Mutating a minibinder against a bacterial helix-turn-helix protein

The target was a bacterial helix-turn-helix domain-containing protein.

Target sequence: MATKHLNQIDLAARWNISHRTLERWRWTGEGPRFVKLGGRVVYRLEDVEEYEREQIRASTADIPTKPAA

Starting minibinder: SEEFYEEAYERQRRQPREFYRFIKKEVGKNARYYLSLIGDDASEEGIKEFYNFLRNLGDRKYGEGFLDEDELEFFRKEMKEFLKEEIKKRQ

This is the structural model for those sequences.
């Protein structure tokens, strides 16, 4: 069971998107599941990878990003 | 632990999506008014009025303290851009 976490900066860097885009996705219901800990947003690596797999199934591209800008 | 994450996911909010859409609809109904509060010529009082609008609405729908100050600022920036585009479309 994986326990590794990414913060918003880590995930933005992983996907080469802005952290504002990630925040927008959290409000629009897009992107991976997240956890708020004392007002800080963290992403469980397992949930990030699940999102990536779902994006691959939804397209033939291997890019997990969903442009919002 | 899984118990910790399950607890946290119960707090993951379908409510944010509903709220985001609802706010866009409400400000869009009176776009020039809201852009006057938060647009390029916004006053401190206009921004405060917009924050009170958001805060009161969130509190009423989802409970006191639904939005923190960072989230209010995020919405102000998001809605400013949205309203600029809405006004543009109507011209």
């Amino acid at each position: 069971m994986a326990t590794k976490h990414l913060n918003q900066i880590d995930l933005a860097a992983r996907w080469n998107i802005s952290h504002r885009t990630l925040e927008r996705w959290r409000w629009t219901g897009e992107g991976p599941r997240f956890v708020k800990l004392g007002g800080r947003v963290v992403y469980r690596l397992e949930d990030v990878e699940e999102y990536e797999r779902e994006q691959i199934r939804a397209s033939t591209a291997d890019i997990p990003t969903k442009p919002a800008a | 632990s899984e118990e910790f994450y399950e607890e946290a996911y119960e707090r993951q909010r379908r409510q944010p999506r509903e709220f985001y859409r609802f706010i866009k609809k409400e400000v869009g109904k009176n776009a020039r008014y809201y852009l006057s509060l938060i647009g390029d010529d916004a006053s401190e009082e206009g921004i405060k009025e917009f924050y009170n609008f958001l805060r009161n609405l969130g509190d009423r729908k989802y409970g006191e303290g639904f939005l923190d100050e960072d989230e209010l600022e995020f919405f102000r920036k998001e809605m400013k851009e949205f309203l600029k585009e809405e006004i543009k479309k109507r011209q």

All structures and binding outcomes here were predicted by computation, and none was measured.

Introduced into the binder's fourth helix, D70E and E81D improved predicted affinity. The starting design had no reliable placement on the target, whereas this candidate docked with D81 salt-bridged to target R20 and E70 just grazing target E23. The bridge may have helped, but the mutations were not tested separately. The pair became the current lead.

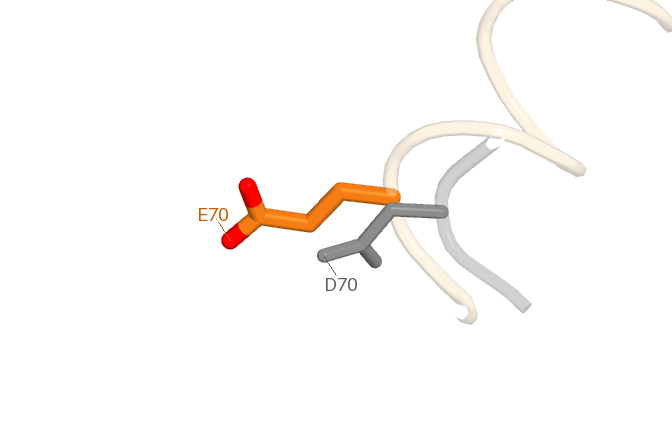
D70E, with the old side chain gray and the new one orange; target residues, blue in close-ups, are too distant to appear here. The close-ups each come from a single predicted structure, whose polar contacts are dashed; some don't hold up in repeat predictions, and the text doesn't count them.

The Y9E and Y20D variant was predicted to bind far worse. In the lead's first helix, Y9 lay against target R33, F34 and V35 and hydrogen-bonded to target R44 and D47, while Y20 covered target W27 and T28. With acids replacing both rings, no convincing complex formed, probably because so much packing surface had gone.

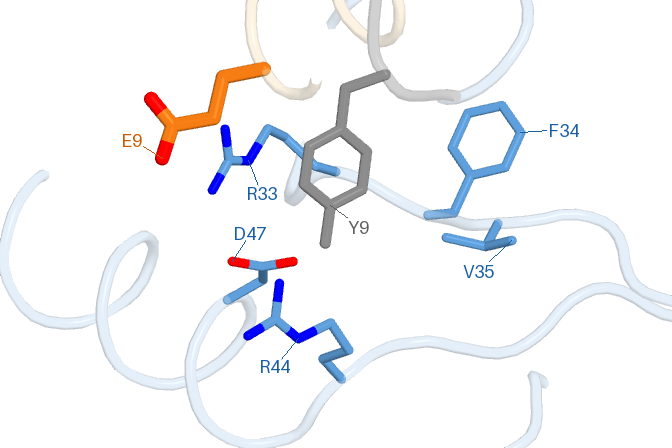
Y9E, superimposed on the lead's pose, with target R33, F34, V35, R44 and D47.

F4T with Q12F drew a prediction of weaker binding. In helix 1, F4 had brushed target L37 and Q12 had rested on target F34, but neither replacement held a contact. Binder E2 also lost its salt bridge to target R44. A ring at position 12 apparently could not exploit the nearby hydrophobic surface.

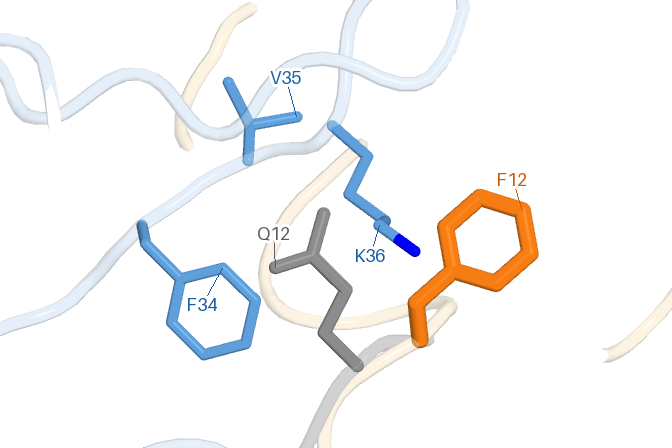
Q12F beside target F34, V35 and K36.

Placed in helix 4, E71D and F74Y severely compromised predicted affinity. Binder E71 had touched target W27 and paired with target K36, while F74 nestled among target R20, E23, R24 and W27. The candidate could not be placed reliably. An added hydroxyl might be hard to bury there, though this pair alone could not clear the shorter acid of blame.

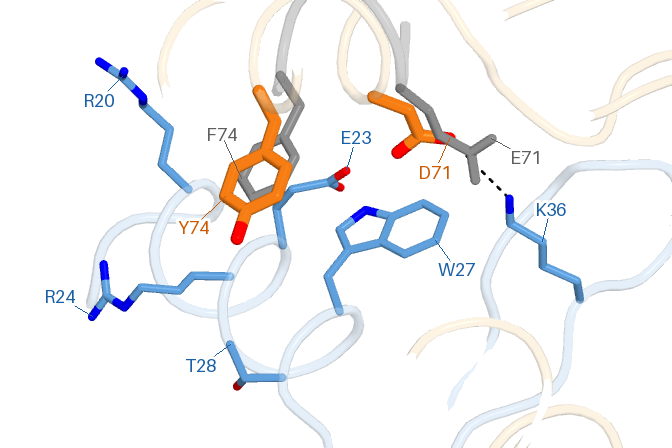
F74Y and E71D with target R20, E23, R24, W27, T28 and K36.

For the P16N and E71D variant, the modelled interface bound far better. In helix 1, N16 kept proline's contact with target W27 and added a hydrogen bond to the backbone of target R26, something proline's ring cannot offer. D71 preserved the glutamate's contacts, and binder Y5 took over Y9's hydrogen bonds to target R44 and D47. The new backbone bond plausibly contributed, and F74Y now looked the likelier culprit in the previous candidate. This became the current lead.

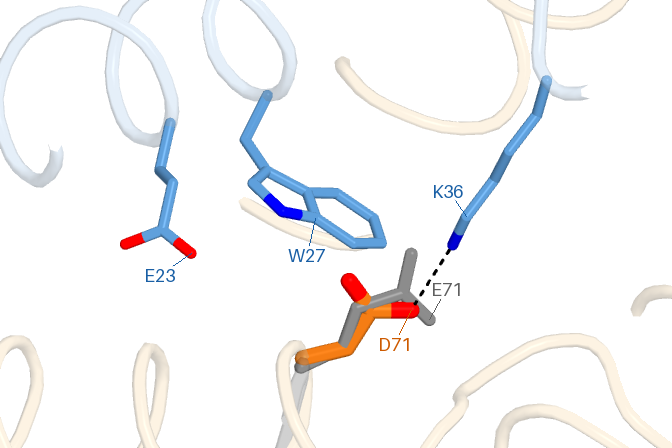
E71D near target E23, W27 and K36.

For L67M with K77M, the computed call was no real difference, and the lead stayed. In the binder's loop, M67 made slighter contact with target W27 than leucine had. In helix 4, M77 leaned on target R20 and kept its hydrogen bond there, which came from the binder's backbone and so did not require lysine.

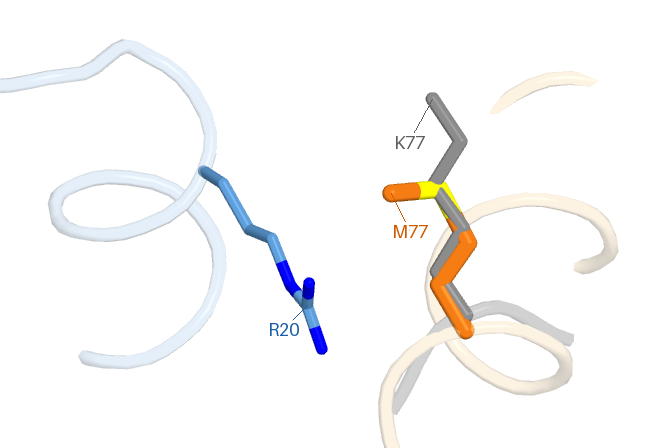
K77M beside target R20.

Introduced into helix 1, Y5L and Y9Q roughly conserved predicted affinity and were not kept. L5 still touched target R44 but could not make tyrosine's hydrogen bonds. Q9 lay against target R33 and V35 and hydrogen-bonded to the backbone of target F34, perhaps compensating. Neither ring seemed indispensable.

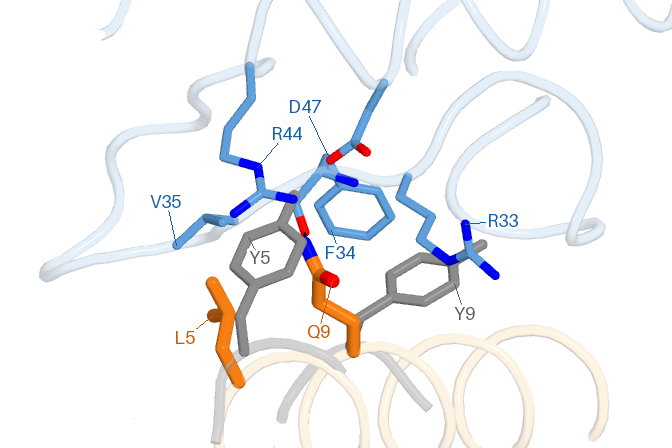
Y9Q and Y5L with target R33, F34, V35, R44 and D47.

The Q12D and F19V variant bound far worse in the model. Along helix 1, D12 lost glutamine's contact with target F34, while V19 still reached target W27. Binder E2 and Y5 also let go of target R44 and V35, respectively, suggesting that the shorter side chains seated the helix less well.

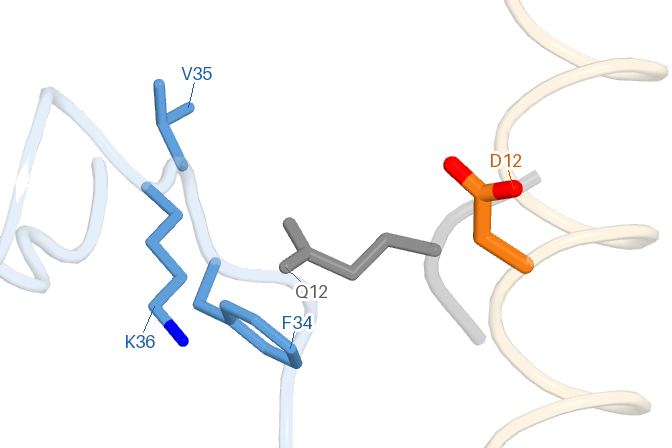
Q12D near target F34, V35 and K36.

Y20R with E78S drew a prediction of much weaker binding. The binder's new arginine kept touching target W27 but lost T28. In helix 4, E78 had formed salt bridges with target R20 and R24, and the small, neutral serine engaged neither. Removing an acid while adding a base probably suited this arginine-rich target helix poorly.

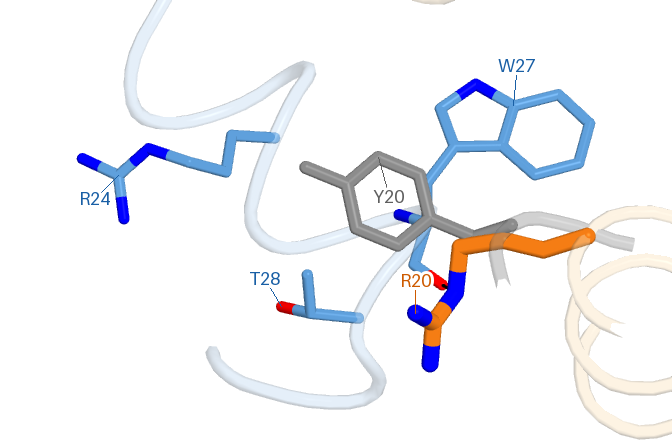
Y20R with target R24, W27 and T28.

Built into helix 4, E70D and K77E left predicted affinity about the same, and the lead stood. D70 gave up hydrogen bonds to target Q8 and H19 but also escaped the like charge of target E23, possibly an even trade. E77 retained the backbone hydrogen bond to target R20, as methionine had.

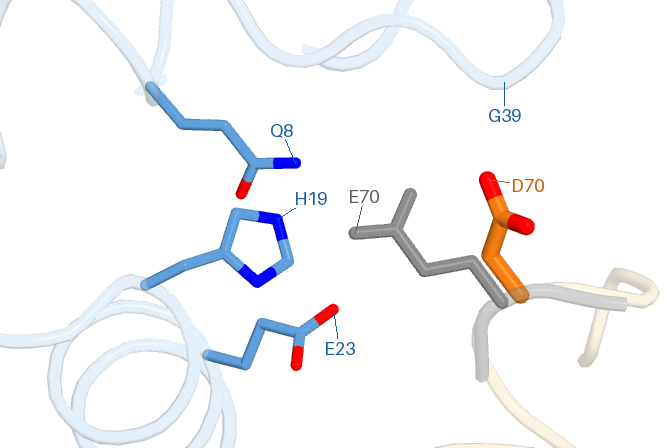
E70D with target Q8, H19, E23 and G39.

For the R13K and F74V variant, modelled binding was far worse, with no dependable docking. In helix 1, R13 had rested on target G29 and hydrogen-bonded to its backbone. Valine was probably too small to fill the space F74 occupied among target R20, E23, R24 and W27. Both candidates altering F74 had fared badly, though each carried a second mutation.

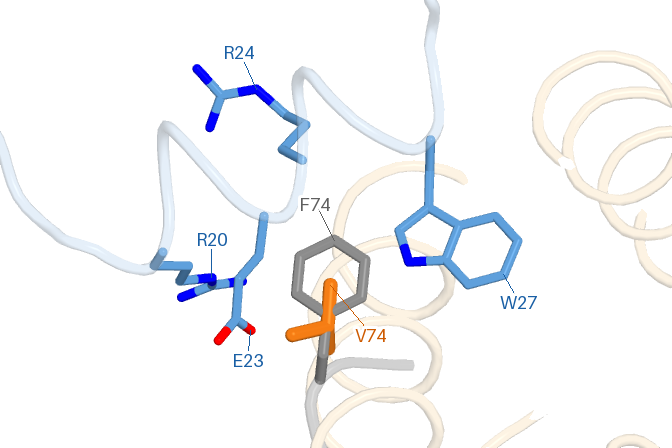
F74V among target R20, E23, R24 and W27.

For R17H with D68K, the computed call was worse binding. In helix 1, H17 kept the backbone-to-backbone hydrogen bond with target W27 and the contact with target T28, but no longer reached G29. In the binder's loop, reversing the charge of D68 removed a salt bridge to target K36. A new bridge from binder E10 to target R33 apparently did not offset the losses.

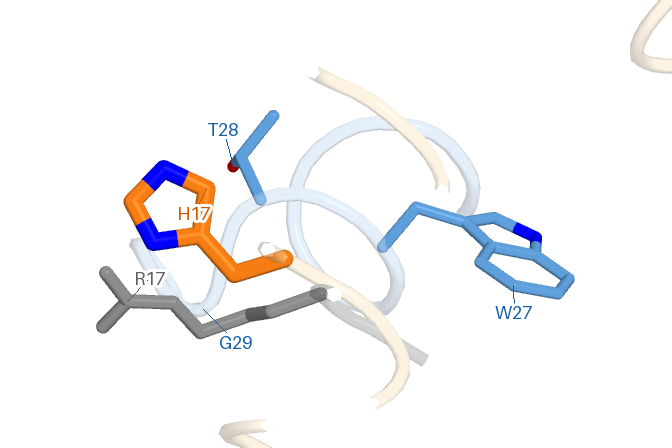
R17H beside target W27, T28 and G29.

Introduced together, N16K and D68I sharply reduced predicted affinity. K16 still touched target W27, but lost the hydrogen bond to target R26 and brought a positive charge close to target K36. I68 could not pair with that lysine either. Target K36 thus lost an acidic partner and gained a basic neighbour, a likely cause of the decline.

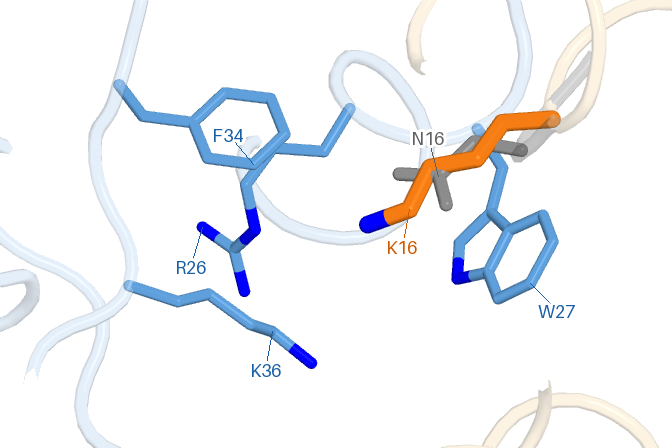
N16K with target R26, W27, F34 and K36.

The R17K and E78K variant was expected to bind worse. K17 stayed against target T28 and G29 but lost the backbone hydrogen bond with target W27. K78 still lay along target R24, now setting like charges together where salt bridges had been. That retained packing might explain why the setback was smaller than with serine, although the accompanying mutations differed.

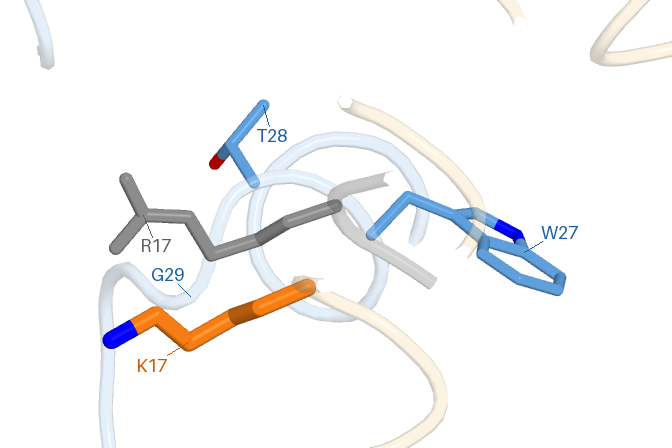
R17K beside target W27, T28 and G29.

Q12I with Y20E drew a prediction of far weaker binding. The candidate had no trustworthy placement, so only the old contacts offered clues: Q12 on target F34, and Y20 on target W27 and T28. Glutamate is a poor substitute for a ring against tryptophan, and branched isoleucine may have fitted less well than flexible glutamine.

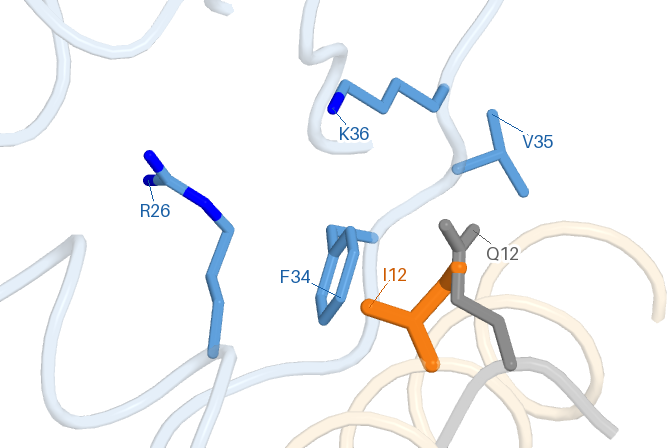
Q12I, superimposed on the lead's pose, with target R26, F34, V35 and K36.

Placed in helix 1, A8E and R13Y improved predicted affinity. A8 had made no lasting contact, whereas the longer E8 reached target V35. Y13 stayed against target G29 without arginine's hydrogen bond; glycine leaves room for a flat ring. Nearby, binder F4 settled on target L37, E6 paired with target R44, and Q12 traded target F34 for a hydrogen bond to the backbone of target K36, while Y5 lost its hydrogen bonds. The gain may have come from this wider rearrangement, and the candidate became the current lead.

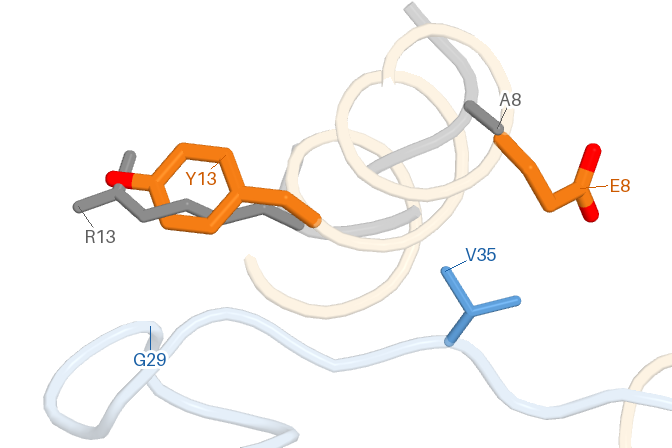
R13Y and A8E with target G29 and V35.

For the D71P and E78D variant, the modelled interface bound far worse, and no credible docking remained. D71 had engaged target W27 and K36, and E78 had bridged target R20 and R24. Proline removed a charge and may have distorted helix 4, while aspartate may have been too short to reach the arginines.

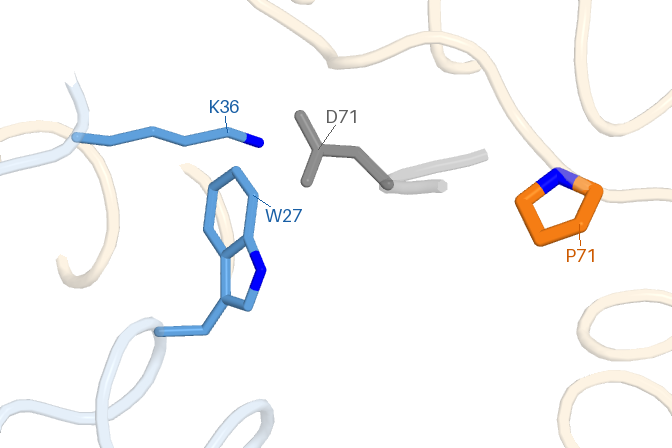
D71P, superimposed on the lead's pose, with target W27 and K36.

The best design carried A8E, R13Y, P16N, D70E, E71D and E81D. It had a confidently modelled interface and was predicted to bind far better than the start.

Final sequence: SEEFYEEEYERQYRQNREFYRFIKKEVGKNARYYLSLIGDDASEEGIKEFYNFLRNLGDRKYGEGFLDEEDLEFFRKEMKDFLKEEIKKRQ

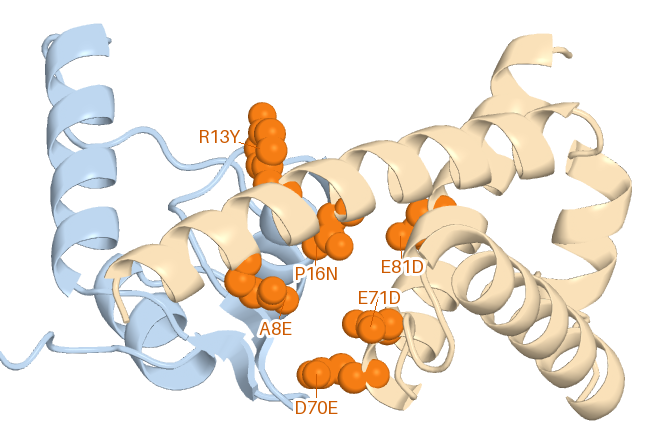
The final complex, with the target pale blue, the binder pale orange and side chains changed from the start as orange spheres.

Overall, the predictions favored a binder that surrounded target W27 with aromatic and hydrophobic side chains, here F19, Y20, F66, L67, F74 and F75. Around that core they favored acids facing the target's bases: binder E78 and D81 at target R20, E78 also at target R24, D68 and D71 at target K36, and E2 and E6 at target R44. Helix 1 did best with glutamine at 12, asparagine at 16 and arginine at 17, all positions hydrogen-bonded to the target's backbone, and with side chains at 8 and 13 large enough to reach target V35 and G29.

Binder positions 5, 9, 67, 70 and 77 tolerated some substitution. Because mutations came in pairs, individual blame remained an inference, but the predictions argued against replacing Q12 or F74, putting a charge in place of Y20, removing or reversing the acids at 68 and 78, bringing lysine near target K36, or placing proline at 71.